The target was a bacterial dihydroxyacetone kinase.

Target sequence: MAKRILVPLAEGFETIEALSLVDVFRRAGARVDLAAVGENLQVTSSHRVKVAADMLLVDCIREKYDLIALPGGIPGAENLKKSEILATLLKNQNSEDKLYAAICASPALVLEHHGLLEGKNATCHPGFVDKLKSPAHAGEKVVVDKNCVTGKGAGTSIEFALELLKILMGEDKMREVAKGMAIER

Starting minibinder sequence: GMSREEMDRELREMLRAIPASEERQIRRRIKRLRRQLRQTNDPEELEKIERAVDVLMQLFERLEAKRRQ

The predicted pose of the binder on its target:
Amino acid sequence: MAKRILVPLAEGFETIEALSLVDVFRRAGARVDLAAVGENLQVTSSHRVKVAADMLLVDCIREKYDLIALPGGIPGAENLKKSEILATLLKNQNSEDKLYAAICASPALVLEHHGLLEGKNATCHPGFVDKLKSPAHAGEKVVVDKNCVTGKGAGTSIEFALELLKILMGEDKMREVAKGMAIER
Amino acid sequence: GMSREEMDRELREMLRAIPASEERQIRRRIKRLRRQLRQTNDPEELEKIERAVDVLMQLFERLEAKRRQ
């Protein structure tokens, strides 16, 4: 069966981070549910790019996900933090020992806030390192610890997505997608 | 797993006790789930409805715990 990924999208999301996740996994043949937080399918990024999501986040509660991956952005990460629907989905993802991930501000503002970094090494955007309880690996581009994967920021978005792809679908698939994106490895 | 009747009962009880956060979305989704539950005989669709009910039950538990803090 095809892998299924949830990418939640809130007002003020980081454009590069969100779209890199969607694009990389769709190139790999995964099903990506781009899901708007709130009641409006159209979501505006922190840099005023308007994106039409596939569905509302509340509609995702009937589906299972092999990965839930959070873009950052300001106020995008704060708006993700406020969603109790997302918090419940993330806590279930972790309790089932399934993959969840966040990049930029979202490791600090969302994952740490909901206790999802407890006992796990993580990284985040340099501007939010003071909000991590365990910052020993802050500054790394991507940190993988058990079922949790965290990334630094917009400039490392494709590397973050490719690392997630490698974990979820294997190195051969990851290298195939990278080659198709003209990325030399 | 839950029977159709058990799922409908839980969904009805949730409608009476919806917490404030994301209330309109959750209310509309619960009403849609009840409609789908009445209309479907597809076992795969029933499994998806049950999954949604389980998530909602957990959501309501979390929100109730926060309210008591």

All structures and binding effects described here were computed, and none were measured.

The first candidate was E22K/L59N. Binder loop residue E22 had hydrogen-bonded to target S83 and the backbone of E84 and I85, while L59, in binder helix 3, had rested against target E84 and T88. The pair was predicted to weaken binding greatly, and the model found no reliable placement for the binder. Lysine cannot accept hydrogen bonds as glutamate does, and asparagine offers less nonpolar surface than leucine, so either replacement could have been responsible.

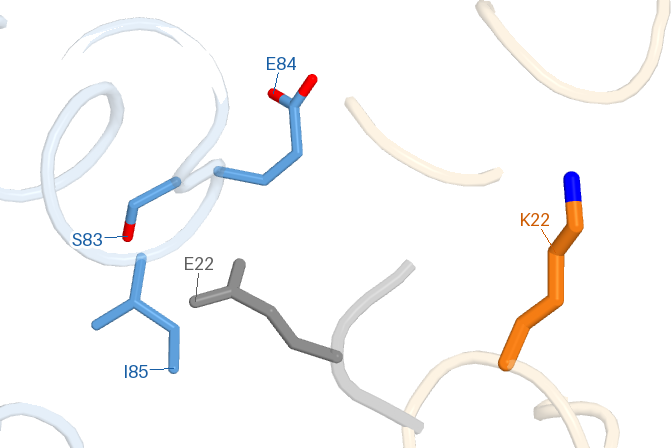
E22K overlaid on the earlier pose beside target S83, E84 and I85, with the old side chain gray, the new one orange and target residues blue. Only one of the repeated predictions is pictured each time, with dashes for its possible hydrogen bonds; the text counts only contacts that most of the models share.

R62N replaced an arginine in binder helix 3 that had formed a salt bridge with target E84 but also lain against the positive target K91. The modelled interface improved, and this candidate became the incumbent. The asparagine only grazed target T88 and K91. Binder Q58 gained packing against target T88, and binder L59 exchanged its contact with target E84 for one with I85. Relief of repulsion from K91, along with this repacking, probably outweighed the lost salt bridge.

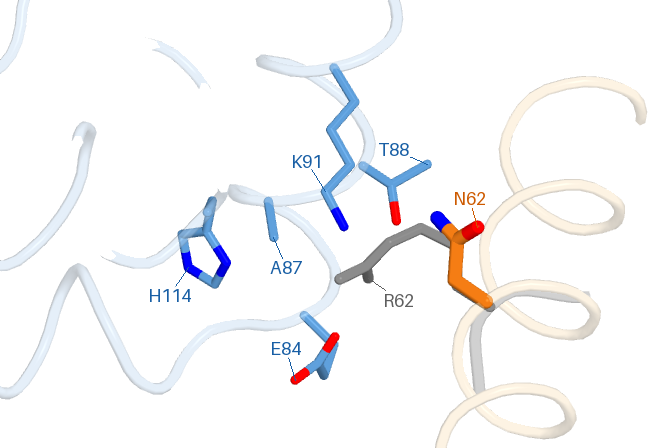
Binder R62N with target E84, T88 and K91.

A52W changed a helix 3 alanine that had sat against target I61 and R62. It was predicted to destabilize the complex severely. The tryptophan touched the same two residues, but binder E45 lost its salt bridge to target R62, and binder R29 came away from target V58. Although a few contacts formed elsewhere, the large ring seemed to disturb a closely fitted patch.

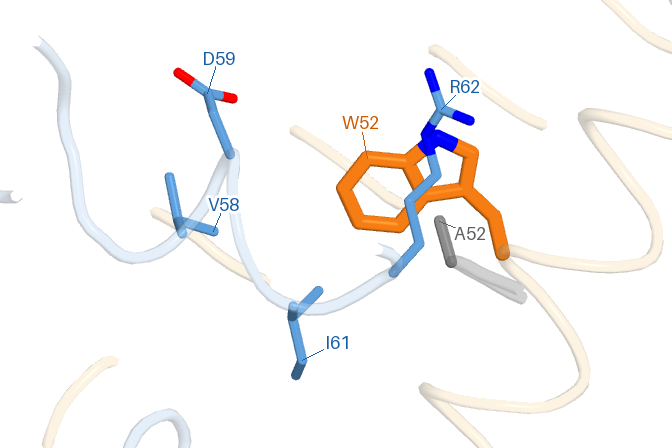
A52W among target V58, D59, I61 and R62.

K48D reversed a charge in helix 3, where the lysine had paired with target E63, touched target R62 and sat near the like charges of both target R4 and R62. Predicted binding was essentially unchanged, and the incumbent stayed. The aspartate formed a salt bridge with target R62 instead, so one ion pair had apparently been traded for another of similar worth.

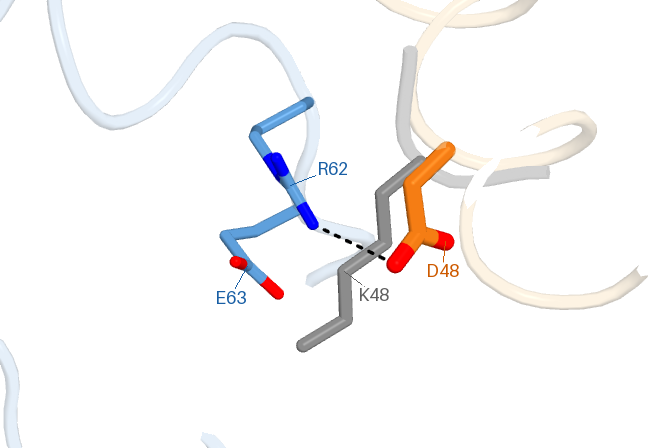
K48D beside target R62 and E63.

In binder helix 2, R28K replaced an arginine that had made a salt bridge with target E39. The candidate was about as likely to bind as the incumbent, by the model, and was not kept. Lysine preserved the bridge, suggesting that either positive side chain could serve.

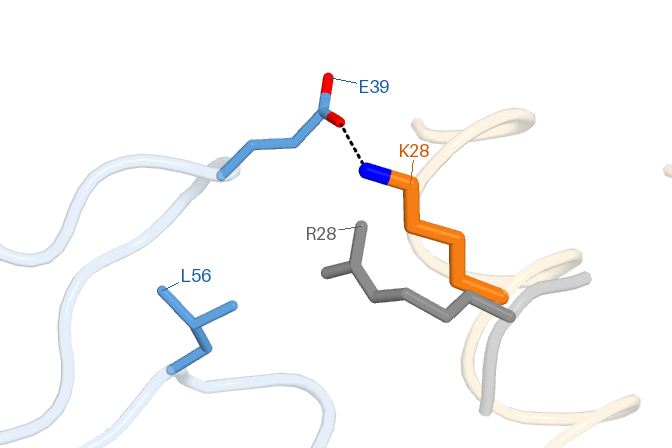
R28K with target E39 and L56.

E45W replaced the helix 3 glutamate that had paired with target R62. The result was a much poorer predicted binder. Tryptophan lay against that arginine, but packing was probably a weak substitute for an opposite charge, particularly with the positive binder residues R29 and K48 in the same region.

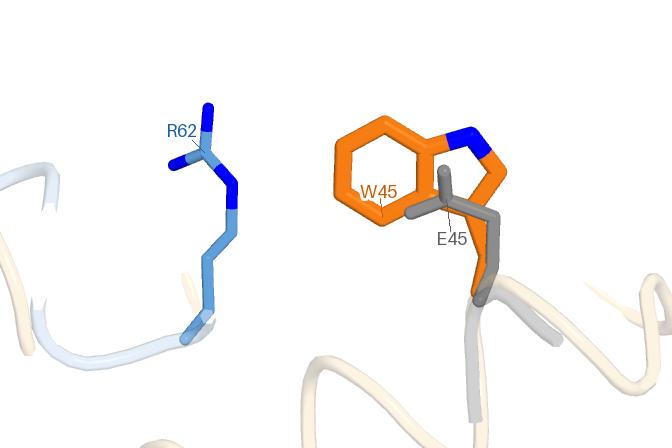
E45W next to target R62.

V55Y/L63N altered two nonpolar residues of helix 3: V55 had contacted target I61, and L63 had contacted target E84. The modelled interface deteriorated sharply, leaving no dependable pose from which to read new contacts. Tyrosine may have been too large for the valine's place against I61, though its effect could not be separated from that of losing the leucine.

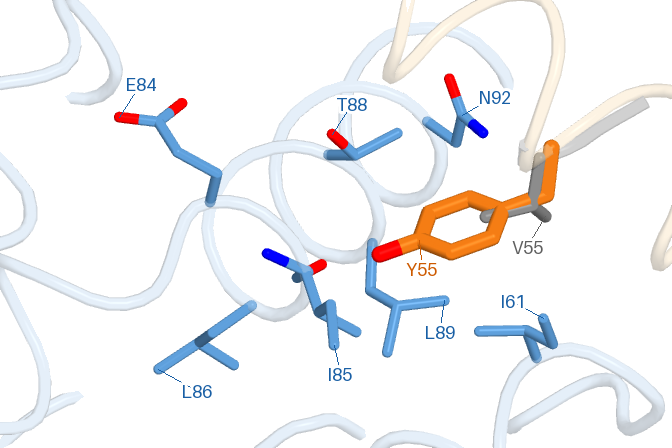
V55Y overlaid on the earlier pose, with target I61, I85, T88, L89 and N92.

Next came A52E/Q58M. In the incumbent, binder A52 had touched target I61 and R62, and binder Q58 had leaned on target T88. By the model, this candidate was far less likely to bind, and its position on the target was uncertain. A longer, charged side chain may have fitted badly in the alanine's space despite the nearby target arginine, but the methionine could also have contributed.

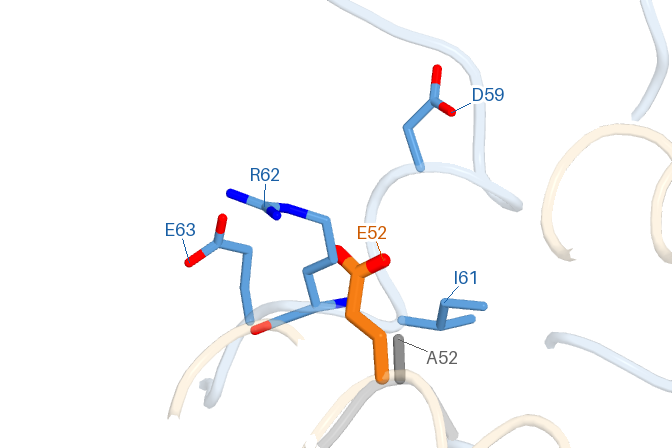
A52E overlaid on the earlier pose, with target D59, I61, R62 and E63.

Q25E put a charge on a helix 2 residue that had packed against target G38, E39 and V58. It was predicted to weaken binding. Of those partners the glutamate kept only V58, and binder E22 lost its contacts with target S83 and its hydrogen bond to the I85 backbone. Repulsion from target E39 plausibly unsettled this end of the interface, and some added packing by binder V55 and L59 did not compensate.

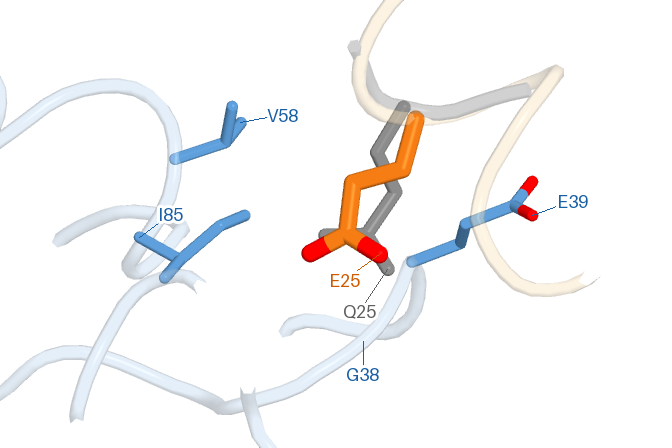
Q25E with target G38, E39, V58 and I85.

R29H/K48R changed two binder residues that had both touched target R62. R29 had also contacted target V58 and formed a salt bridge with D59, while K48 had paired with target E63. The predicted stability of the complex hardly moved, and neither replacement was carried forward. The histidine packed against target V58, D59 and I61 and hydrogen-bonded to D59 and R62, and the new arginine kept the E63 bridge. The histidine's contacts may have roughly offset the lost ion pair with D59.

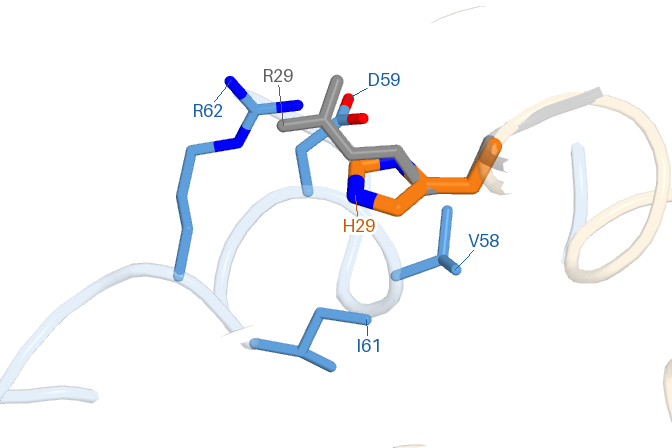
R29H among target V58, D59, I61 and R62.

A52Y returned to the binder alanine lying against target I61 and R62. This candidate was a poorer predicted binder than the incumbent. Tyrosine retained both contacts and added a hydrogen bond to the backbone of target V58, but the bridge from binder E45 to target R62 was lost, as it had been with tryptophan. The extra bond may explain why tyrosine cost less, while both results pointed to limited room at this position.

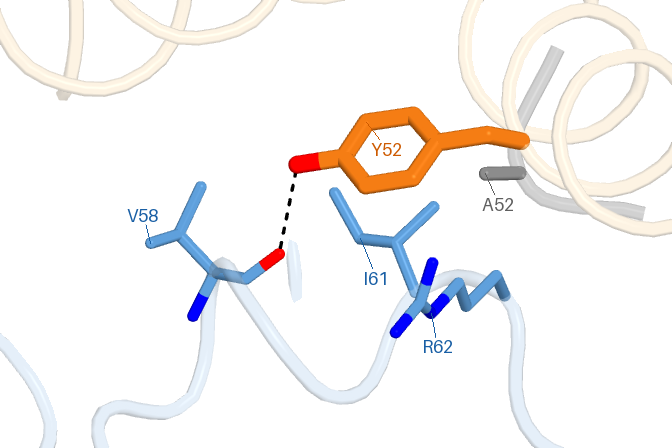
A52Y beside target V58, I61 and R62.

R51Y/L63Y introduced two tyrosines into helix 3. Binder R51 had stretched along target R62, E63 and K64, hydrogen-bonding to the R62 backbone and bringing its charge close to that of K64. Binder L63 had touched target E84. The pair was predicted to strengthen binding and joined R62N in the new incumbent. Y51 covered the same three target residues without the backbone bond, whereas Y63 made only marginal contact with E84. Keeping broad packing while removing repulsion from K64 was a likely explanation, although neither tyrosine was tested alone.

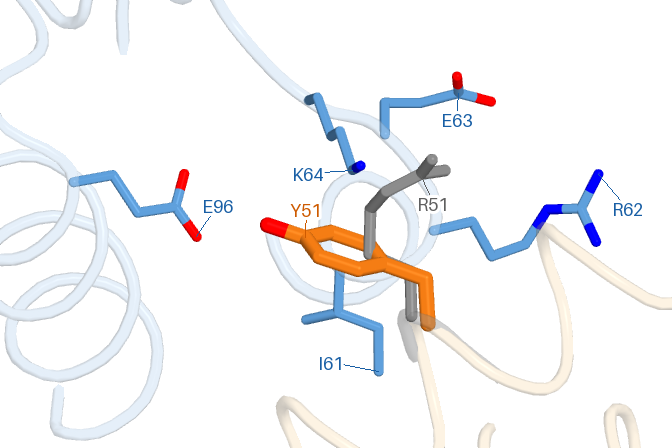
R51Y with target R62, E63 and K64.

R28Q/Y51E was made on this incumbent, in which binder R28 no longer had a consistent partner and Y51 lay across target R62, E63 and K64. The replacements were predicted to destabilize the complex substantially. Q28 likewise made no lasting contact. E51 gained a salt bridge with target K64 but no longer touched E63, and binder L33 lost its packing against target R62. The ring's broad surface may have been worth more than the new ion pair, though a contribution from R28Q could not be excluded.

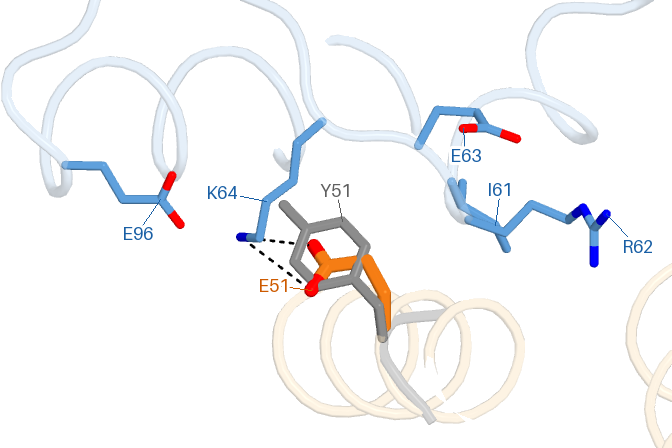
Y51E beside target R62, E63 and K64.

S21E replaced a binder loop serine that had rested against target E84. The modelled interface deteriorated greatly. The glutamate found no steady partner, and its binder neighbor E22 lost its contacts with target S83 and its hydrogen bond to the E84 backbone. An added negative charge near E84 probably pushed the loop away, a loss that new contacts from binder V55 and Q58 did not repair.

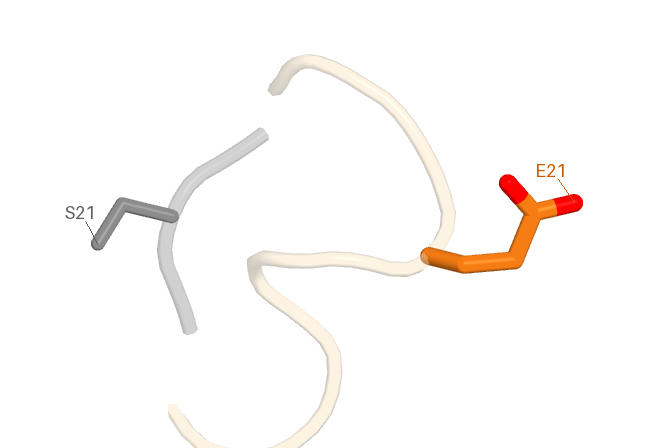
S21E with the earlier binder overlaid on the new pose and no target residue near enough to be drawn.

I49W/Y51I changed binder I49, which had only brushed target R62, and the tyrosine covering target R62, E63 and K64. The model made this candidate much less likely to bind. W49 packed against target R62, and I51 kept R62 and K64 but lost E63. The binder also shifted, bringing its D8 to target R62 and its L11 to target I61, while its E22 lost hydrogen bonds to target S83 and E84. Added bulk at 49, loss of the ring at 51, or both could have driven the movement.

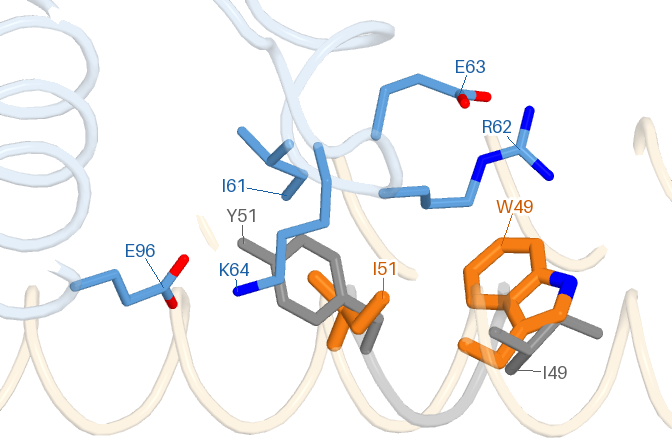
Y51I and I49W with target I61, R62, E63 and K64.

The best design overall carried R51Y/R62N/L63Y. It was a far better predicted binder than the starting design, and its interface was modelled with confidence.

Final sequence: GMSREEMDRELREMLRAIPASEERQIRRRIKRLRRQLRQTNDPEELEKIEYAVDVLMQLFENYEAKRRQ

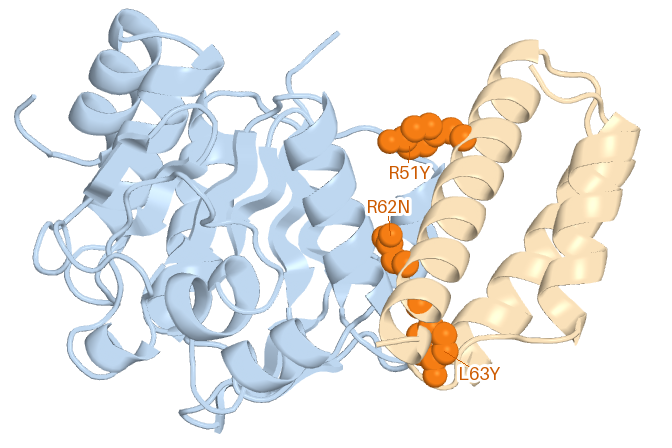
The whole final complex, with the target pale blue, the binder pale orange and the side chains of R51Y/R62N/L63Y as orange spheres.

Taken together, the predictions favored a binder that held two patches of the target. At target S83, E84 and I85, they favored a hydrogen-bond acceptor, binder E22, with neutral residues at binder positions 21 and 25. Glutamate at either position, near target E84 or E39 respectively, cost E22 some of its bonds. At target I61 through K64, they favored a small residue at binder 52, a negative charge at 45 to pair with target R62, and tyrosine at 51, although the evidence for that ring came only from paired replacements.

Between these patches, the best design kept nonpolar V55 and L56 against target I61, and L59 against target I85 and T88. A short, neutral residue at binder 62 was preferred to arginine beside target K91. Binder positions 28, 29 and 48 tolerated alternatives that retained a salt bridge or hydrogen bonds. The things to avoid, by the model, were bulky rings at 52, loss of the acid at 45, and new negative charges facing the target's acidic residues around the E22 anchor.